User: An exposed tyrosine, flanked by cysteines and surrounded by arginines, marks this site on an SprT-like domain-containing protein from a Rhodospirillaceae bacterium. The binder is an antibody Fv, numbered sequentially along each chain.

Target: MPATSSNGPAVAERRSGWRLGTVAEVAEEWLVADRLARAASLGAAYQDCLDSVVEADGRAAVQAGKAWPHDQRIVLHQELLKPGREEDRDSTFLHECAHILADRHYGKPCRHGPLWRATIVMLGELPTTHHEIPYLSRKAHASYIWTCVACGEEYPFVRKPRRRIRDCYCRHCGPDRGVLKQTVPA

Starting Fv: VH: EVQLVESGGGLVQPGGSLRLSCAASGFTISSVWMHWVRQAPGKGLEWVASIYANTGTTSYADSVKGRFTISADTSKNTAYLQMNSLRAEDTAVYYCARGPREFDGIVYWKPLFDYWGQGTLVTVSS VL: DIQMTQSPSSLSASVGDRVTITCRASQSIDDDLAWYQQKPGKAPKLLIYSADSLQSGVPSRFSGSRSGTDFTLTISSLQPEDFATYYCQQYYSTTPATFGQGTKVEIK

The two are predicted to dock like this:
């Protein structure tokens, strides 16, 4: 792992928000600073974006991220910080950066309109309006959670699975260690 | 379309060795349990061995422990049965069979065989 | 180990007949019972799982039921393609999975 401790509590469920760093720091750590730099021509808006604070939070139920351009603040869902989520993490981060860039550059709320679309394309991202990741939506609305006793991985279900829990195992841990327990959703 | 194609059967002397292959298509073998089930001529079915390639977990019938090794090559989507120290009572048609697919990252672990190959004949005779 | 006893060992029937095959487990196996059909020279085919659940693509004339440790496969109206050997299999125990000795259904 890198020497920074900013990722230490990333796996905590329902944790209150914590700071990951500035946009500049996070972009360097996640190796997307060169993509963000494509917006350098936006001048003061670009510098304001770089100075913005990035936080992680688990309390946004299904929303992957949100930006407050006036406050220079981005919040990302903590599930994006798990291993294997890097593409969704980076895409979400850049989408939120585009909100800050667009609103501050044009001096008005751009939401997902043409000005935001131009900004997001500048960063090399598709101008989609999806703010939810399917896994996060399923987890937020789960009536059933099966949890691996060995590795702690959670498997959320909206409806009761058709197979019995005792016949199933976590794919990572296998049948020797990967026993599943039903845990109570929040 | 799910297909399982066994190969490698044949005539072998007692004490000999043989390697069976099961080429799978229509699914990824790392996402399910793979099994070998055999049937002696005119007899019933007997489970032989199982593998879950993702973790390398294996299981064997007592009658073959120490003599047979199940393995998988996920890059070729193929399961194997290495059979050593063969005996006359190992004479059978050997079927490759698939367990139920995983769902949402969860693996079903019960030896239910939802798809079977055509079988390959192994004859152990002097 | 769990023993599976099928009855009868064989039966003769005509097209259109109702056929019933029974399988008894030596101990409780919950609903972890499958039925397979095997035609000569062919691989087994899964018909029924979980005692009474029909596998995809299997005709509705096939059905399964459970009473305690006794399990039944029923063919409501036998067709020419149903002449085969039928096996029950418990999968309650992960090792060994065990099969019944089979029931041969022959044309009368």
């Amino acid at each position: 792992m890198p020497a920074t401790s900013s990722n230490g509590p990333a796996v905590a469920e329902r944790r209150s928000g914590w700071r990951l760093g500035t946009v500049a720091e996070v972009a360097e750590e996640w190796l997307v600073a060169d993509r963000l730099a494509r917006a350098a021509s936006l001048g003061a808006a670009y510098q304001d974006c770089l100075d913005s604070v990035v936080e992680a939070d688990g309390r946004a139920a299904v929303q992957a991220g949100k930006a407050w351009p006036h406050d220079q603040r981005i919040v990302l869902h903590q599930e994006l910080l798990k291993p294997g989520r890097e593409e969704d993490r980076d895409s979400t981060f850049l989408h939120e950066c585009a909100h800050i860039l667009a609103d501050r550059h044009y001096g008005k709320p751009c939401r997902h309109g043409p000005l935001w679309r131009a900004t997001i394309v500048m960063l090399g991202e598709l101008p989609t309006t999806h703010h939810e990741i399917p896994y996060l939506s399923r987890k937020a609305h789960a009536s059933y959670i099966w949890t691996c006793v060995a590795c702690g991985e959670e498997y959320p279900f909206v409806r009761k699975p058709r197979r019995r829990i005792r016949d199933c195992y976590c794919r990572h841990c296998g049948p020797d260690r990967g026993v599943l327990k039903q845990t109570v959703p929040a | 379309e799910v297909q399982l194609v066994e190969s490698g059967g044949g005539l072998v002397q007692p004490g000999g060795s043989l390697r069976l292959s099961c080429a799978a298509s229509g699914f990824t073998i790392s996402s399910v349990w793979m099994h070998w089930v055999r049937q002696a001529p005119g007899k019933g079915l007997e489970w032989v061995a199982s593998i879950y390639a993702n973790t390398g977990t294996t299981s064997y019938a007592d009658s073959v422990k120490g003599r047979f090794t199940i393995s998988a090559d996920t890059s070729k989507n193929t399961a194997y049965l290495q059979m050593n120290s063969l005996r006359a009572e190992d004479t059978a048609v050997y079927y490759c069979a698939r367990g139920p697919r995983e769902f949402d990252g969860i693996v079903y672990w019960k030896p239910l065989f939802d798809y079977w190959g055509q079988g390959t004949l192994v004859t152990v005779s002097s | 180990d769990i023993q599976m006893t099928q009855s009868p060992s064989s039966l003769s029937a005509s097209v259109g007949d109702r056929v019933t095959i029974t399988c008894r487990a030596s101990q409780s196996i919950d609903d972890d019972l499958a039925w397979y059909q095997q035609k000569p020279g062919k691989a087994p085919k899964l018909l029924i799982y979980s005692a009474d659940s029909l596998q995809s693509g299997v005709p509705s004339r096939f059905s399964g039921s459970r009473s305690g440790t006794d399990f039944t496969l029923t063919i409501s109206s036998l067709q020419p393609e149903d002449f085969a050997t039928y096996y029950c299999q418990q999968y309650y125990s992960t090792t060994p999975a065990t099969f019944g000795q089979g029931t041969k259904v022959e044309i009368k």

How does it bind?

Expert: All structures and binding effects here are predicted, not measured. Heavy-chain CDR-H3 runs along the target strand bearing Tyr169, while light-chain aspartates meet target Arg164 and Arg166. Each round is compared with the baseline, the best design so far.

User: What comes of tryptophan in place of heavy-chain Tyr52, with glutamate in place of light-chain Asp32?

Expert: Predicted binding is essentially unchanged, so the baseline stays. Trp52 gains contact with target Tyr169 and Pro175, but heavy-chain Asn54 loses its hydrogen bond to target Arg171's backbone, perhaps offsetting that. Glu32, like aspartate, pairs with target Arg164 while sitting near negatively charged Asp167.

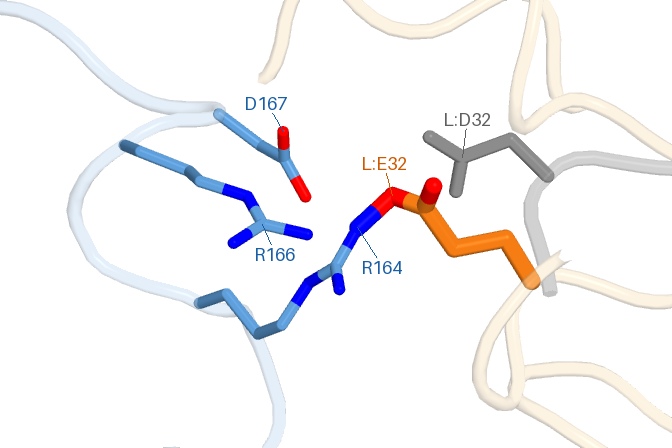
Glutamate in place of light-chain Asp32 by target Arg164, Arg166 and Asp167, with old side chains gray, new ones orange and target residues blue. Dashes in these pictures mark polar contacts in a single prediction; the text follows the consensus of the predictions, so the two can differ.

User: And valine in place of heavy-chain Gly105, with histidine in place of Lys110?

Expert: The pair is predicted to impair binding and is dropped. In the baseline, CDR-H3's Gly105 grazes target Tyr155 and Arg171, and Lys110 forms a salt bridge with target Asp167. The variant cannot be placed reliably, so crowding and lost charge are only possible explanations.

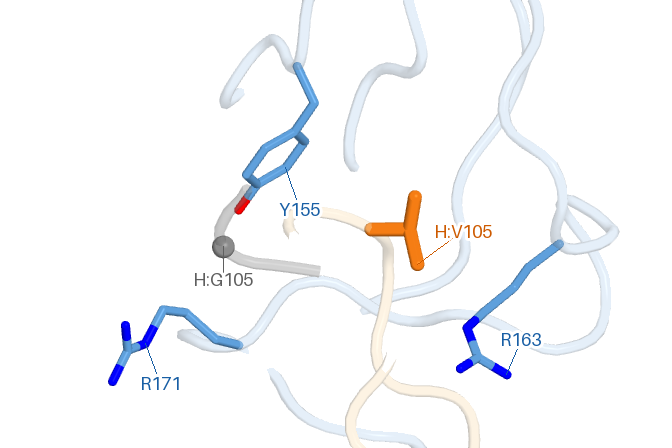
Valine in place of heavy-chain Gly105, overlaid on the baseline pose near target Tyr155 and Arg171.

User: What about glutamine in place of heavy-chain Trp109?

Expert: This mutation is predicted to improve binding and enters the baseline. Both residues form a backbone hydrogen bond with target Asp167 and rest against Tyr169. The large ring seems unnecessary, though these contacts do not explain the gain.

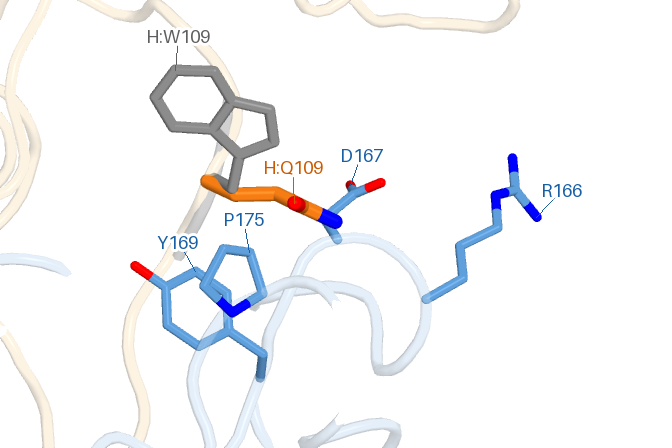
Glutamine in place of heavy-chain Trp109 by target Asp167 and Tyr169, with the old binder overlaid on the new pose.

User: Glutamate in place of heavy-chain Ser30, with phenylalanine in place of Val107?

Expert: Together they are predicted to impair binding severely, and neither stays. Ser30, in CDR-H1, has no lasting target contact. Val107 bonds backbone to backbone with target Tyr169 and nestles against Tyr169 and Arg171. A ring may not fit there, but the variant's position is uncertain.

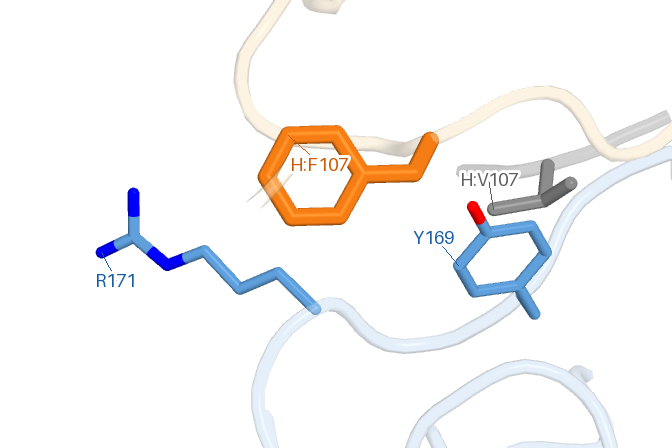
Phenylalanine in place of heavy-chain Val107 near target Tyr169 and Arg171.

User: How about valine in place of heavy-chain Ser30, with serine in place of Phe103?

Expert: These are predicted to impair binding, leaving the baseline intact. CDR-H3's Phe103 leans on target Phe157, a contact tiny serine might lose. No dependable pose emerges to confirm that.

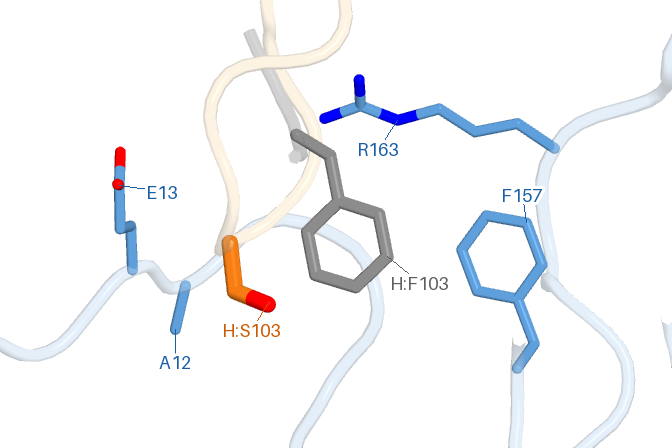
Serine in place of heavy-chain Phe103, overlaid on the baseline pose near target Phe157 and Arg163.

User: Serine in place of heavy-chain Gly105, with glutamate in place of light-chain Asp32?

Expert: The combination is predicted to impair binding sharply and is discarded. Gly105 now shares a backbone hydrogen bond with target Arg171; the variant's contacts are unresolved. Since Glu32 seemed tolerated earlier, suspicion falls on serine: this loop may need glycine's small size or flexibility.

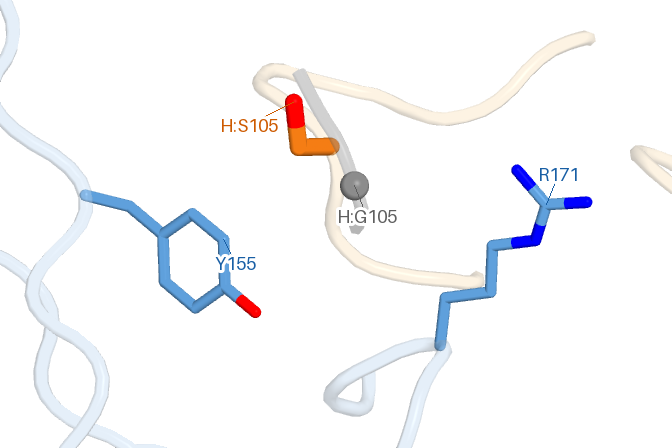
Serine in place of heavy-chain Gly105, overlaid on the baseline pose beside target Tyr155 and Arg171.

User: What of leucine in place of heavy-chain Phe103, with tryptophan in place of Val107?

Expert: They are predicted to impair binding greatly, so the baseline holds. Both remain hydrophobic but change the shapes facing target Phe157, Tyr169 and Arg171. Without a trustworthy pose, neither can be singled out.

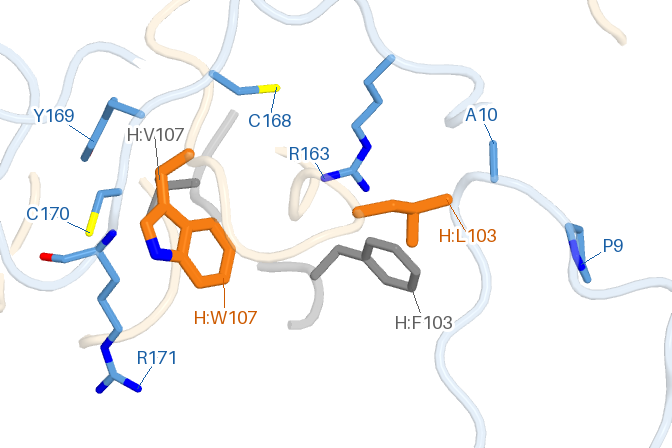
Leucine in place of heavy-chain Phe103 and tryptophan in place of Val107, overlaid on the baseline pose near target Arg163, Tyr169 and Arg171.

User: Serine in place of heavy-chain Phe103, with tryptophan in place of Tyr108?

Expert: This pairing is predicted to impair binding heavily and is set aside. CDR-H3's Tyr108 lies against target Arg163 and Asp167, where a larger ring might fit poorly. The new arrangement is unclear, and serine could also be responsible.

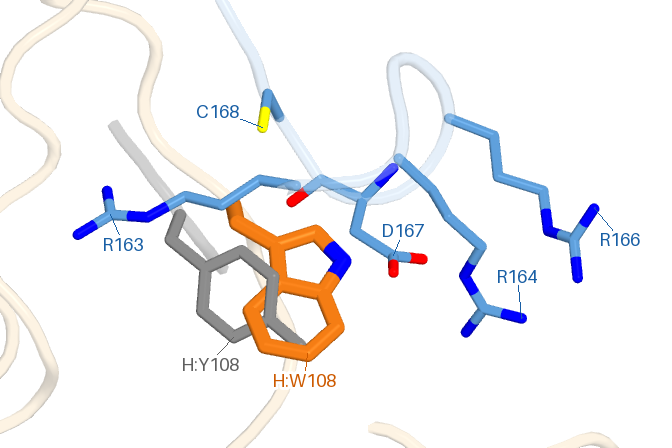
Tryptophan in place of heavy-chain Tyr108, overlaid on the baseline pose by target Arg163 and Asp167.

User: Next, glycine in place of heavy-chain Pro100, with isoleucine in place of Val107?

Expert: The round is predicted to impair binding by a wide margin; nothing carries forward. Pro100 only brushes target Arg163 but may stiffen CDR-H3, while even isoleucine's extra carbon could crowd target Tyr169 and Arg171. The variant finds no clear placement, leaving both ideas tentative.

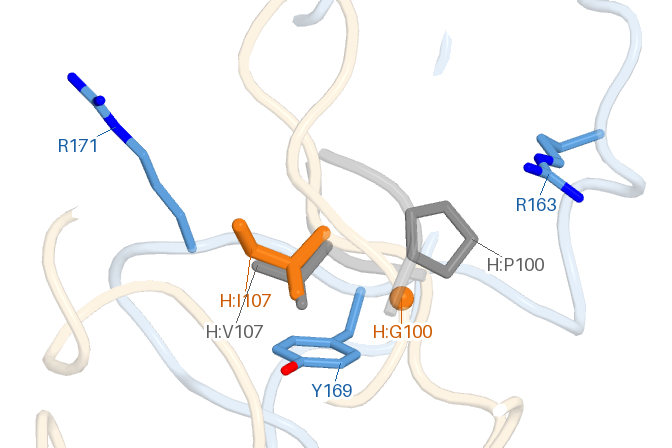
Glycine in place of heavy-chain Pro100 and isoleucine in place of Val107 near target Arg163, Tyr169 and Arg171.

User: And lysine in place of heavy-chain Ser30, with glutamate in place of Arg101?

Expert: These are predicted to improve binding, and both join the baseline. Arg101's salt bridge with target Glu13 disappears, the pose shifts, and neither new residue holds a lasting contact. A more negative CDR-H3 may suit this arginine-rich site, but direct contacts offer no explanation.

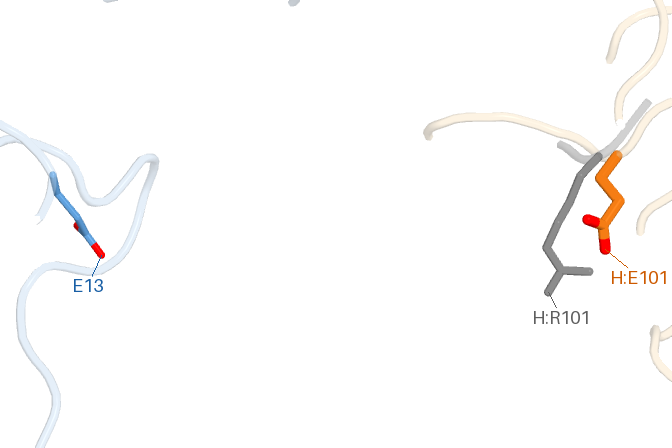
Glutamate in place of heavy-chain Arg101, shown with target Glu13.

User: Tyrosine in place of heavy-chain Trp33, with serine in place of light-chain Asp52?

Expert: The two are predicted to impair binding and are not kept. In CDR-H1, Trp33's hydrogen bond to target Tyr169 gives way to simple packing. Light-chain position 52 makes no consistent contact either way, though losing its charge could weaken long-range attraction.

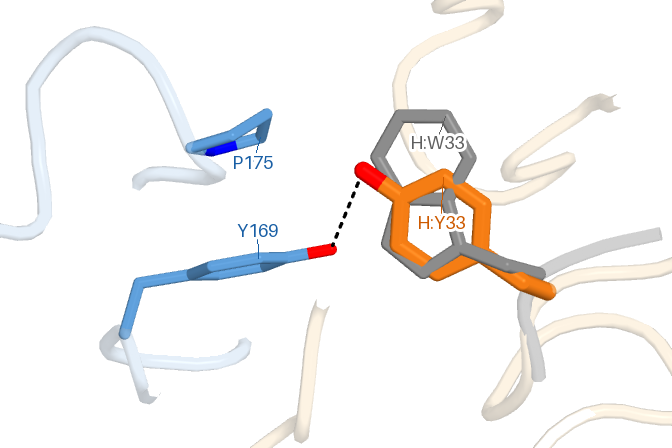
Tyrosine in place of heavy-chain Trp33 near target Tyr169 and Pro175.

User: What about serine in place of heavy-chain Phe103, with valine in place of Tyr108?

Expert: The pair is predicted to impair binding substantially and is rejected. Phe103 now touches target Trp146, Phe157, Arg163 and Cys168, while Tyr108 covers Arg163 and Asp167. Shrinking both probably sacrifices packing, although the variant's pose is undetermined.

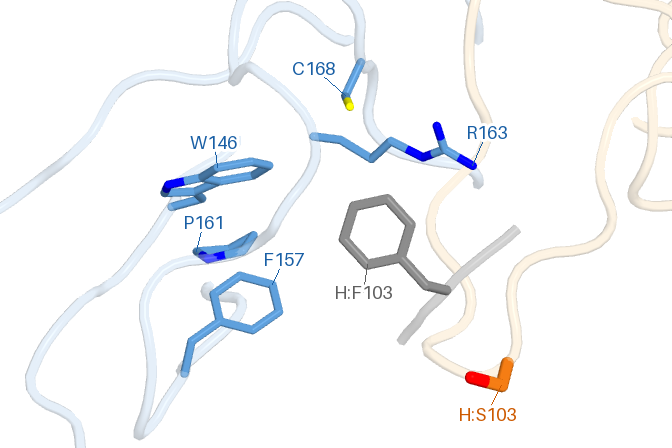
Serine in place of heavy-chain Phe103, overlaid on the baseline pose among target Trp146, Phe157, Arg163 and Cys168.

User: Asparagine in place of heavy-chain Thr55, with proline in place of Val107?

Expert: These are predicted to impair binding drastically, so the baseline stands. Thr55, in CDR-H2, only skims target Gly174 and Pro175. No reliable pose results, but proline lacks an amide hydrogen and could disrupt Val107's backbone pairing with target Tyr169.

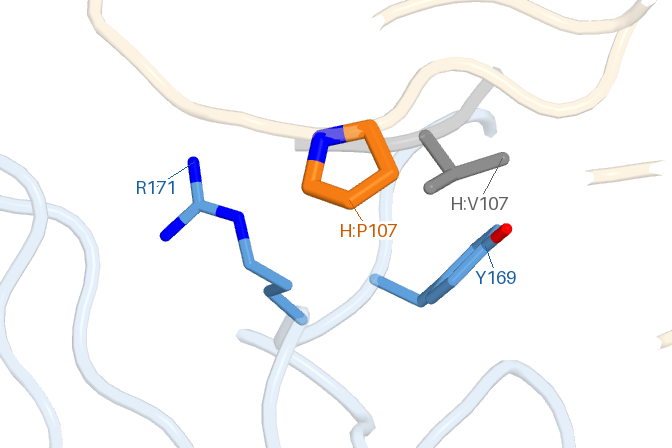
Proline in place of heavy-chain Val107 beside target Tyr169 and Arg171.

User: Tyrosine in place of both heavy-chain Trp33 and Thr55?

Expert: This round is predicted to improve binding and becomes the baseline. Tyr55 reaches target Cys173 and Gly174, hydrogen-bonding to Cys173's backbone. Tyr33 both touches and hydrogen-bonds to target Tyr169 this time, so its effect may depend on context. Heavy-chain Tyr52 and Thr57 lose their respective contacts with target Tyr169 and Pro175.

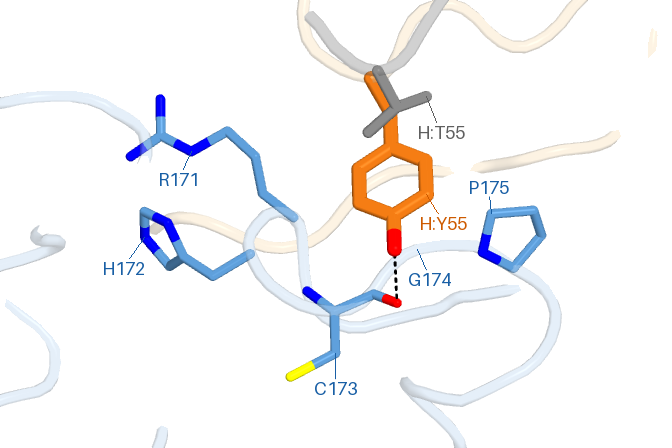
Tyrosine in place of heavy-chain Thr55 along target Arg171 to Pro175, with the old binder overlaid on the new pose.

User: And tyrosine in place of heavy-chain Asn54, with glutamate in place of Phe103?

Expert: Together they are predicted to improve binding, and both are adopted. Tyr54 lies against target Arg171, which asparagine hardly reached. Glu103 gives up most of phenylalanine's contacts but keeps target Phe157 and adds a salt bridge to Arg138, compensation that serine and leucine cannot offer.

Nearby, heavy-chain Glu102 switches its salt bridge from target Arg171 to Arg163. Heavy-chain Asp104 leaves target Phe157 and pairs with Arg171, while heavy-chain Ile106 loses target Leu180. The credit cannot be divided between the mutations.

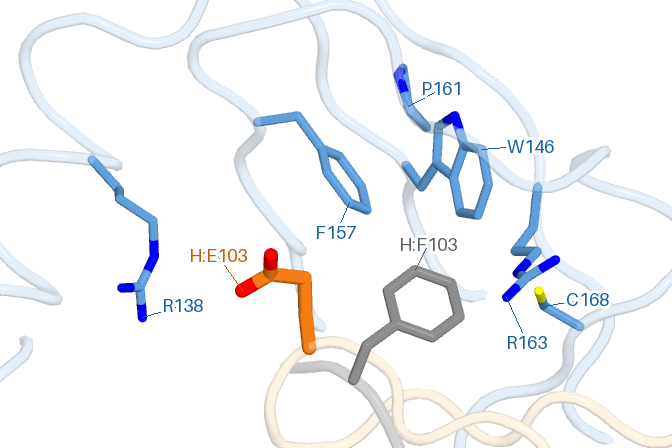
Glutamate in place of heavy-chain Phe103 near target Arg138, Trp146, Phe157 and Arg163.

User: Serine in place of heavy-chain Thr28?

Expert: Predicted binding stays about level, and threonine remains. Neither residue at this CDR-H1 position keeps contact with the target.

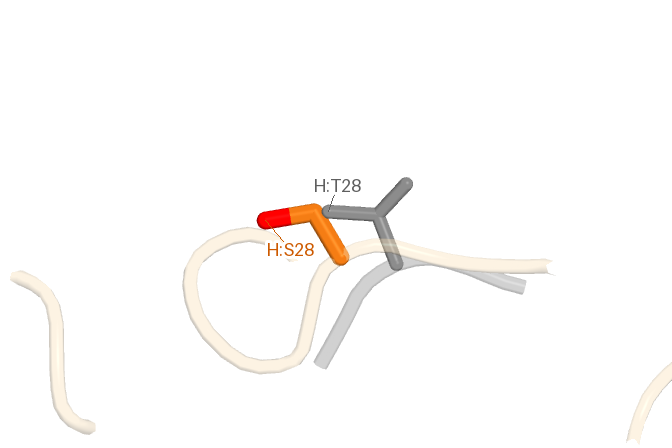
Serine in place of heavy-chain Thr28, with no target residue close enough to draw.

User: Which design is best overall?

Expert: The baseline carrying heavy-chain Lys30, Tyr33, Tyr54, Tyr55, Glu101, Glu103 and Gln109. It is predicted to bind far better than the start, with moderate confidence in its interface.

Final Fv: VH: EVQLVESGGGLVQPGGSLRLSCAASGFTIKSVYMHWVRQAPGKGLEWVASIYAYYGTTSYADSVKGRFTISADTSKNTAYLQMNSLRAEDTAVYYCARGPEEEDGIVYQKPLFDYWGQGTLVTVSS VL: DIQMTQSPSSLSASVGDRVTITCRASQSIDDDLAWYQQKPGKAPKLLIYSADSLQSGVPSRFSGSRSGTDFTLTISSLQPEDFATYYCQQYYSTTPATFGQGTKVEIK

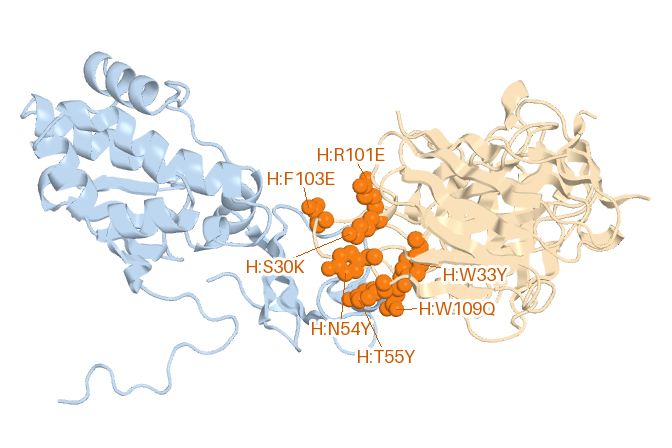
The final complex, with target pale blue, binder pale orange and side chains differing from the start as orange spheres.

User: What does this target want from a binder?

Expert: The predictions favor a CDR-H3 whose Gly105, Val107 and Gln109 pair backbones with target Arg171, Tyr169 and Asp167, respectively. Hydrophobic heavy-chain Ile106 meets target Trp146, Tyr155, Phe157 and Cys168, and aromatic heavy-chain Tyr108 covers target Arg163 and Asp167.

Around that core, they favor acids facing arginines: heavy-chain Glu102, Glu103 and Asp104 toward target Arg163, Arg138 and Arg171, and light-chain Asp30 and Asp32 toward target Arg164, with Asp30 also reaching Arg166. Heavy-chain tyrosines at 33, 54 and 55 supply packing and hydrogen bonds from target Tyr169 to Pro175.

They discourage replacing heavy-chain Gly105, Val107 or Tyr108, or putting serine at 103, though each warning rests on paired mutations with uncertain poses.